Mutating a nanobody against a heavy metal-responsive regulator

The target, a heavy metal-responsive transcriptional regulator from Actinomycetota: MLIGQLAERAGVNPKTIRYYEEIGILAAPERTHAGYRVYDESNVELVTFVKAAQRLGLRLDEIKEILAFRERGEQPCAYVRDVLRREVGEIDDRIAELQRLRDELSALDRLADAEPGPGDGDSGPCPLIGHARESPRTARTP

The starting nanobody: EVQLVESGGGVVQPGGSLRLSCVASRIDVGFSSMAWYRQTPGNQRDWLATINFFGNLSYADSVKGRFTVSRDNAKNTVYLQMNSLRPEDTALYYCRDLWLNYWGQGTLVTVSS

Structure prediction before any mutation:
């Protein structure tokens, strides 16, 4: 298949395929008599693999290391397992951080409901800002 | 040496179902991209379905909606569930490991009335 078909099959544009060739992720392709790049199903799998790994947050150097196992005729089982554990751990940390932020905003919203008196008519500092500044868990360091 | 052994082929009537199995040895199907192909006499092997390294599924248009690829890492086995079989599905079916590029020996499926 030609580069246009590979791009369509893998869900990328042809520039991405040329970039992967340029940085050494893809080997230099075979060419037709007319000089066009020729690809097969293994190229579709490889491009799809790299795209999926990047979407999962794997770094390019990690992807190259995984592909080096393939070139040696090996499976990267332990290496991939370690990389995926790190990625999942990083995602779990980010989820916890976002949940904490959501809980803080929800708490501020409940405080606004509990103090309806000066609400919309108060031209002074917003009470919600005052509560956030007073948070007992926030260290006031310079 | 890596080996892929297909099984589950046979004779079935049109509209019927079969489940093909591909048992792998000396390769972990969970750390590979596994594909199914079929071949009719005088033709090249046609790609049918892939379950990739990350578990994503893809299908050829000719089988989409009728065939389902899956894997069981504990049994080191890849499956092809074939439903609504037609006479044109008669072929030799191959399992392929795309990571290290190994092929099975094939299992014959015949769909005839």
């Amino acid at each position: 298949m030609l580069i246009g078909q590979l791009a369509e099959r893998a869900g990328v544009n042809p520039k991405t395929i040329r970039y992967y060739e340029e940085i050494g992720i893809l080997a230099a392709p075979e060419r037709t008599h007319a000089g066009y790049r020729v690809y097969d199903e293994s190229n579709v799998e490889l491009v799809t693999f790299v795209k999926a790994a990047q979407r999962l947050g794997l770094r390019l150097d990690e992807i190259k290391e995984i592909l080096a196992f393939r070139e040696r005729g090996e499976q990267p089982c332990a290496y991939v397992r370690d990389v995926l554990r790190r990625e999942v751990g990083e995602i779990d940390d980010r989820i916890a951080e976002l949940q904490r932020l959501r809980d803080e905003l929800s708490a501020l919203d409940r405080l606004a409901d509990a103090e309806p008196g000066p609400g919309d008519g108060d031209s002074g500092p917003c009470p919600l800002i005052g509560h956030a500044r007073e948070s007992p868990r926030t260290a006031r360091t310079p | 040496e890596v080996q892929l052994v297909e099984s589950g082929g046979g004779v079935v009537q049109p509209g019927g179902s079969l489940r093909l199995s591909c048992v792998a040895s000396r390769i972990d199907v969970g750390f590979s991209s596994m594909a199914w192909y079929r071949q009719t006499p005088g033709n090249q092997r046609d790609w049918l379905a892939t379950i990739n390294f990350f578990g994503n599924l893809s299908y050829a248009d000719s089988v989409k909606g009728r065939f389902t690829v899956s894997r069981d890492n504990a049994k080191n086995t890849v499956y092809l569930q074939m439903n609504s079989l037609r006479p044109e599905d008669t072929a030799l079916y191959y399992c392929r490991d795309l990571w290290l590029n190994y092929w099975g020996q094939g299992t014959l499926v015949t769909v005839s009335s």

The site is largely helical. It includes the target's nonpolar Phe49, Ala52, Leu56, Ile66 and Val80, charged residues such as Glu41, Glu45 and Arg70, and a loop from Gly73 to Pro76. Both chains are numbered sequentially, with no antibody scheme. Every structure and outcome here is a computer prediction, not a measurement. All mutations are in the nanobody, and each mutant is compared with the parent sequence, the best design up to that point.

What does N56S do in CDR2? The mutant ranks about level with the parent sequence, which is kept. Neither asparagine nor serine holds a steady contact with the target, so this exchange of small polar residues has little to alter.

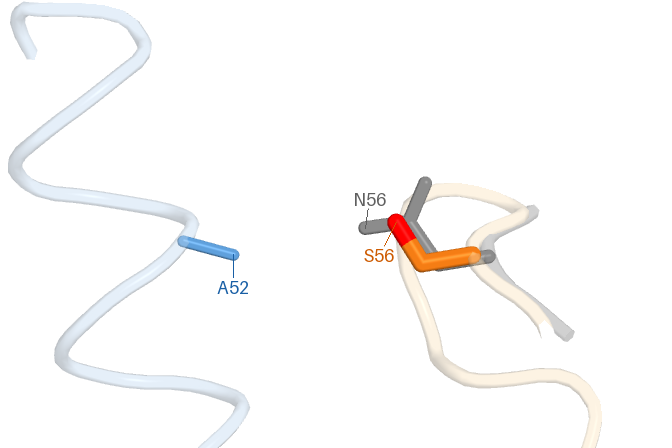
N56S near the target's Ala52, with the old side chain gray, the new one orange and target residues blue. Dashes in these pictures mark polar contacts in a single prediction; the text follows the consensus of the predictions, so the two can differ.

How does F31G + W99S + L100K fare? It is predicted to diminish binding sharply. In the parent sequence, Phe31 of CDR1 rests against the target's Cys77 and Val80. In CDR3, Trp99 lies against the target's Phe49, Ile66, Leu67, Arg70 and Pro76, while Leu100 touches Gly73. The mutant cannot be placed reliably. Stripping away two aromatic rings is a likely cause, though the three mutations cannot be judged separately.

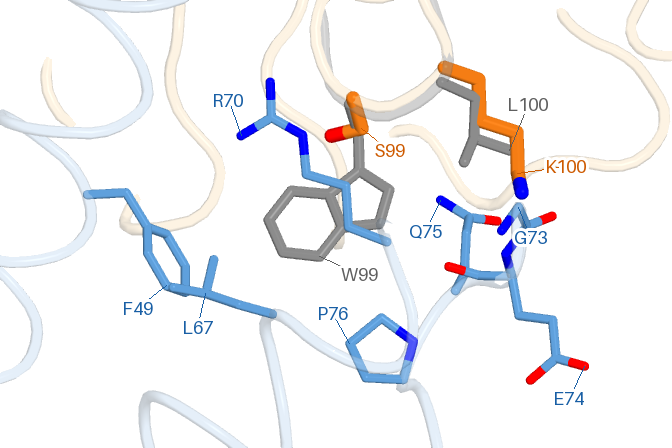
W99S + L100K laid onto the parent's pose, with the target's Phe49, Leu67, Arg70 and Gly73 to Pro76.

What about W99D alone? This mutant ranks lower, and its position on the target is uncertain. Aspartate might seem a good partner for the target's Arg70, but it cannot cover the nonpolar surface that tryptophan does, or donate tryptophan's hydrogen bond to the backbone of the target's Glu74.

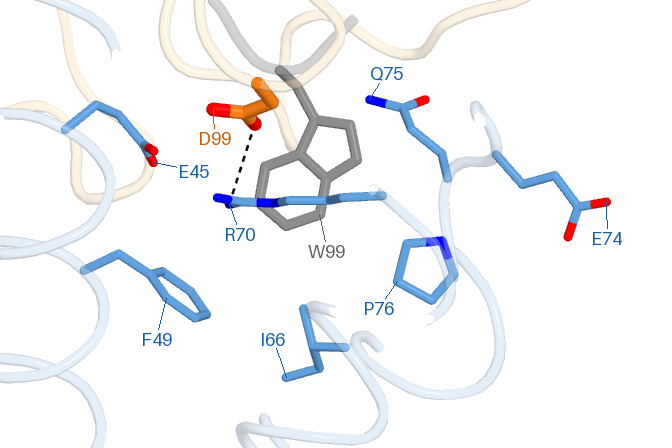
W99D among the target's Phe49, Ile66, Arg70, Glu74 and Pro76.

What follows from adding a hydroxyl in CDR2 with F53Y? The result is expected to be a weaker binder. Phe53 nestles against the target's Phe49 and Pro76, whereas the tyrosine version has no dependable pose. The hydroxyl may lack room or a polar partner there.

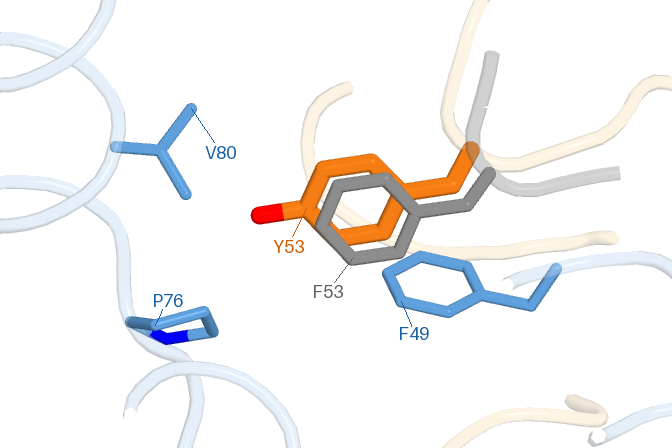
F53Y beside the target's Phe49, Pro76 and Val80.

Does I27S in CDR1 make a difference? Predicted binding is essentially unchanged, and the parent sequence stays. Ile27 leans on the target's Gln75, which serine only grazes, suggesting that this contact contributes little.

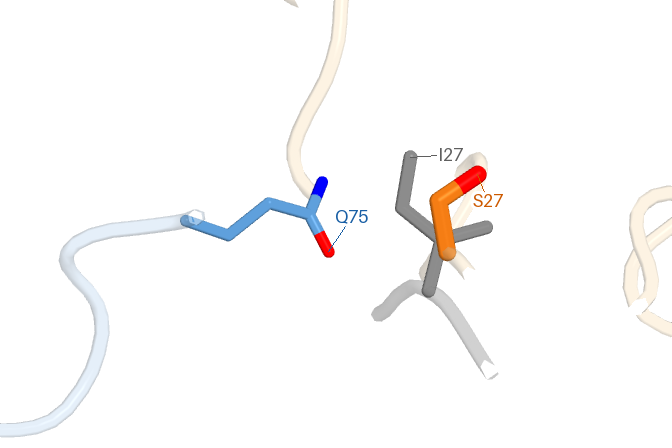
I27S next to the target's Gln75.

Where does F54W + N56F + S58Q, all in CDR2, rank? It ranks higher and becomes the parent sequence. Phe54 already meets the target's Phe49, Ala52, Ala53 and Leu56. Trp54 keeps those contacts, extends to the target's Leu58, Ile66 and Val80, and hydrogen bonds to the backbone of Phe49.

The nanobody's other two positions previously had no stable contact. Now its Phe56 touches the target's Ala52, and its Gln58 brushes Arg9 and Thr48. Its Phe31 also reaches the target's Arg81. Fuller occupation of a nonpolar pocket is a plausible explanation, but the gain belongs to the three mutations together.

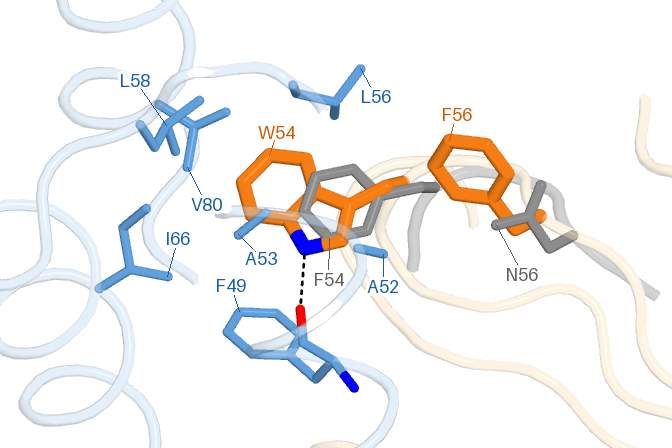
F54W + N56F with the target's Phe49, Ala52, Ala53, Leu56, Leu58, Ile66 and Val80.

What happens with W99Y? The mutant is expected to be a much weaker binder, with no trustworthy placement. Trp99 here contacts the target's Phe49, Ile66, Arg70, Gln75 and Pro76 and still bonds to the Glu74 backbone. Tyrosine is also aromatic and can donate a hydrogen bond, but its different shape probably prevents it from doing both jobs in this space.

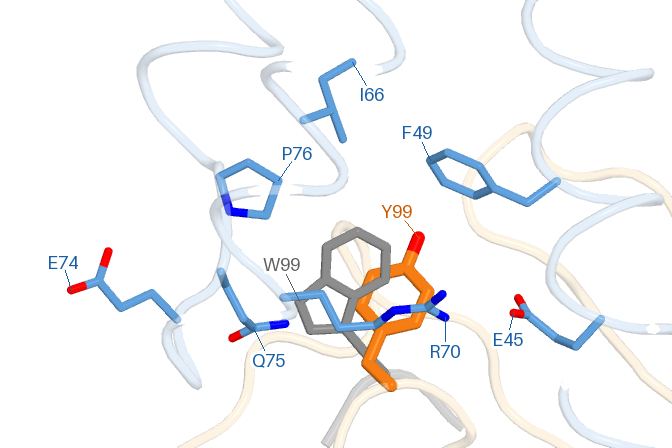
W99Y laid onto the parent's pose, with the target's Phe49, Ile66, Arg70, Glu74 and Pro76.

How does F56V compare? It is predicted to boost binding and is carried forward. The nanobody's Phe56 touches the target's Ala52, while valine settles against Thr48 instead. A compact nonpolar residue may fit more easily here, although this exchange of contacts does not clearly explain the gain.

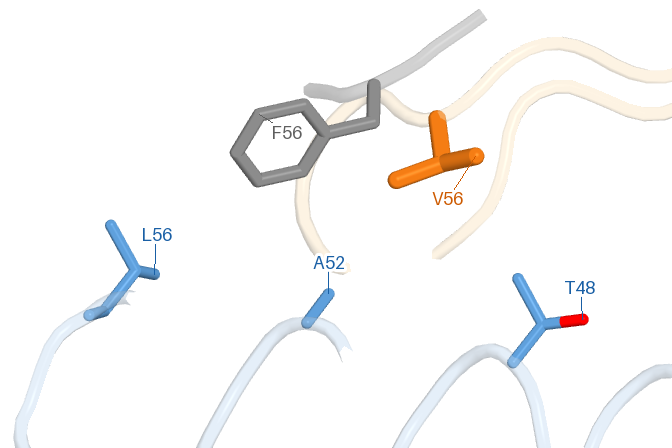
F56V near the target's Thr48, Ala52 and Leu56.

What is the effect of W54Y? This mutant ranks lower. Tyrosine touches only the target's Thr48 and Ala52, giving up tryptophan's reach into the pocket and its hydrogen bond to Phe49. The whole nanobody shifts, and its Phe31 loses its backbone bond to Gln75 and its contacts with Val80 and Arg81. New links, including a salt bridge from the nanobody's Arg96 to the target's Asp40, apparently fail to compensate.

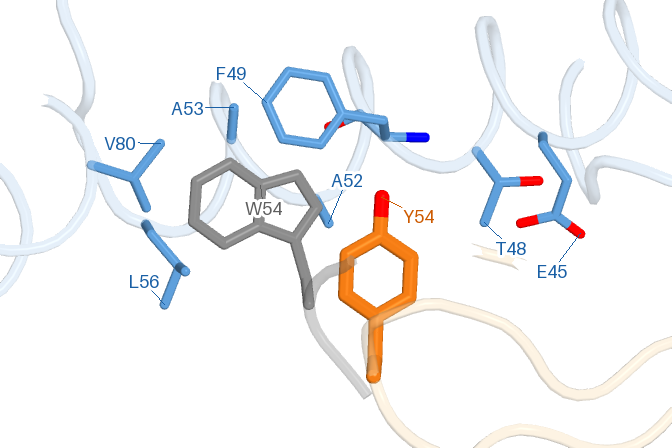
W54Y with the target's Thr48, Phe49, Ala52, Ala53, Leu56 and Val80.

What comes of S33Y in CDR1? Predicted binding diminishes greatly, and no convincing pose emerges. Ser33 sits against the target's Glu45 and hydrogen bonds to it. Tyrosine also offers a hydroxyl, but at the far end of a ring that is probably too bulky for the gap.

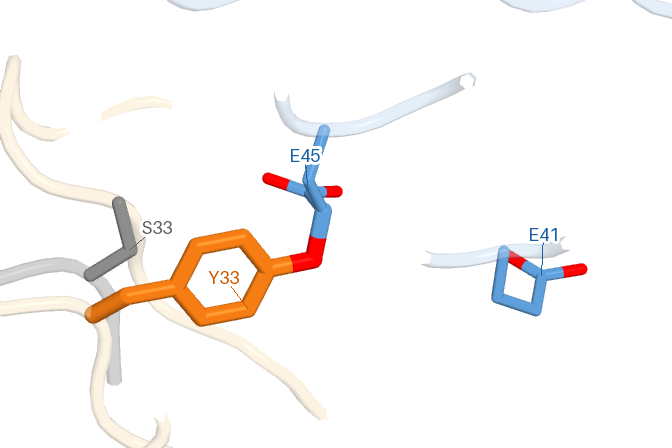
S33Y beside the target's Glu41 and Glu45.

And W99F? The mutant is expected to be a weaker binder, though it holds a pose. Phenylalanine still lies against the target's Phe49, Ile66, Arg70 and Pro76, but loses the Gln75 contact and cannot hydrogen bond to Glu74. A nonpolar ring seems to do only part of tryptophan's work.

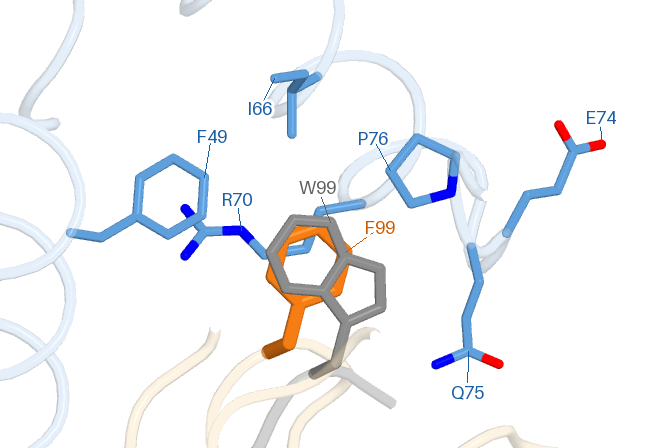
W99F among the target's Phe49, Ile66, Arg70 and Glu74 to Pro76.

How does L98F in CDR3 perform? It ranks higher, making it the new parent sequence. Leu98 has only glancing contact with the target's Glu45 and Arg70 at this stage. Phe98 lies across Glu41, Ser42 and Glu45, and its backbone hydrogen bonds to Arg70. The nanobody's Arg96 gains a hydrogen bond to Ser42, while its Val56 leaves Thr48. Even glutamates have carbon stems to rest against, and the broad ring probably covers them better than leucine does.

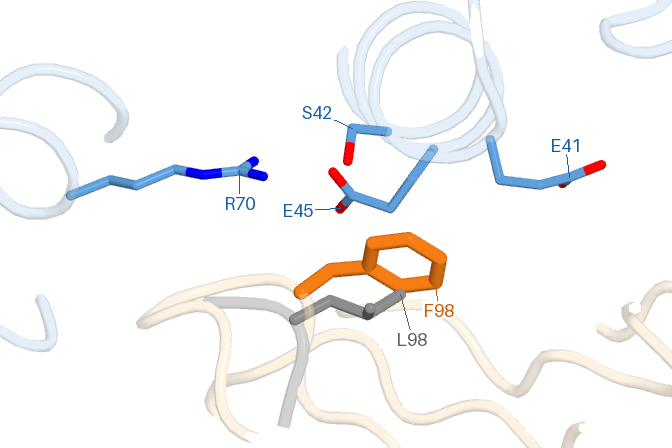
L98F with the target's Glu41, Ser42, Glu45 and Arg70.

What does D28L + W54Y + F98D bring? It ranks far lower and cannot be positioned with confidence. The parent's Asp28, in CDR1, bonds to the target's Gln75 through its backbone, which leucine could in principle also do. W54Y has already been unfavorable alone, and F98D replaces a ring with a negative charge near the target's Glu41 and Glu45. Repulsion may add to the loss, but each mutation's share is unknown.

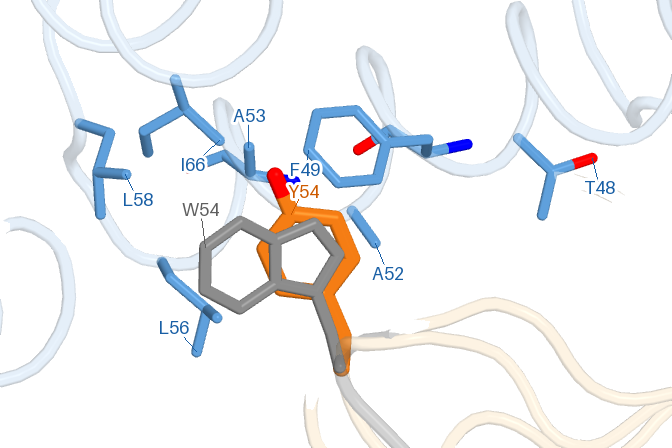
W54Y from this mutant laid onto the parent's pose, with the target's Phe49, Ala52, Leu56, Leu58 and Ile66.

Does D28E shift the ranking? It ranks much the same and is not adopted. The backbone bond to the target's Gln75 persists, and the longer glutamate adds a salt bridge to Arg81. That brings no clear benefit, perhaps because water competes for both charges.

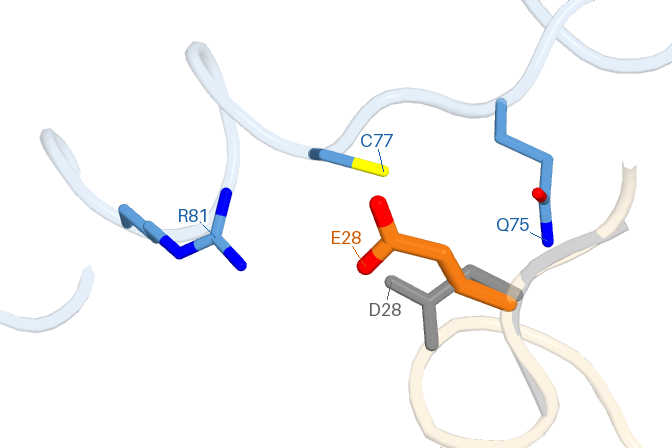
D28E near the target's Gln75, Cys77 and Arg81.

What is the result of W99L? It is predicted to diminish binding severely, leaving the pose unresolved. Leucine is hydrophobic, but presumably lacks the breadth to span the target's Phe49, Ile66 and Pro76, and its side chain cannot bond to Glu74.

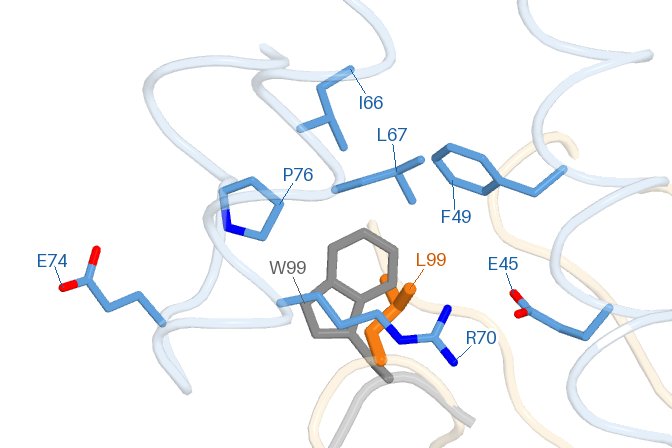
W99L among the target's Phe49, Ile66, Arg70, Glu74 and Pro76.

The best design overall carries F54W + N56V + S58Q + L98F relative to the start. It ranks far higher than the starting nanobody, and its predicted interface is moderately confident.

Its sequence is: EVQLVESGGGVVQPGGSLRLSCVASRIDVGFSSMAWYRQTPGNQRDWLATINFWGVLQYADSVKGRFTVSRDNAKNTVYLQMNSLRPEDTALYYCRDFWLNYWGQGTLVTVSS

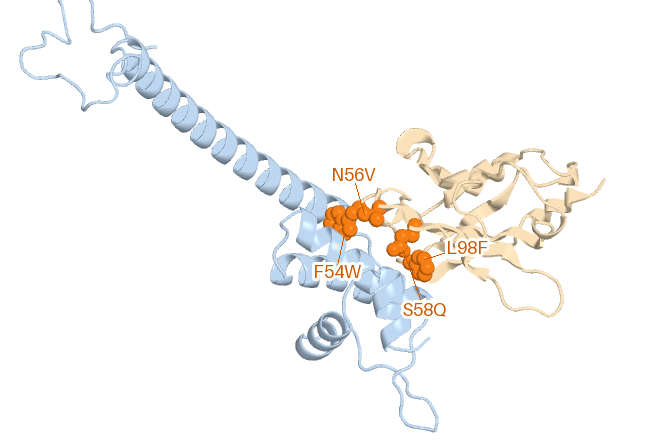
The final complex, with the target pale blue, the nanobody pale orange and side chains that differ from the start as orange spheres.

For this target, the predictions favor large aromatic side chains around its Phe49. The nanobody's Trp54 and Trp99 each combine broad nonpolar contact with a hydrogen bond to the target's backbone, and every replacement tried for either ranks lower. Phenylalanine is preferred to tyrosine at nanobody position 53 and to leucine at 98, while position 33 suits a small hydrogen bonding residue facing the target's Glu45. The nanobody's Phe31 and framework Trp47 also make contact, but neither is tested alone.

Elsewhere on the nanobody, valine is favored over phenylalanine at 56, and Gln58 ends up bonded to the backbone of the target's Arg9, though its separate value is unknown. Positions 27 and 28 tolerate the single changes tried. The predictions argue against shrinking either of the tryptophans at 54 and 99, placing tyrosine at 33, 53, 54 or 99, or counting on an added salt bridge to make up for lost packing.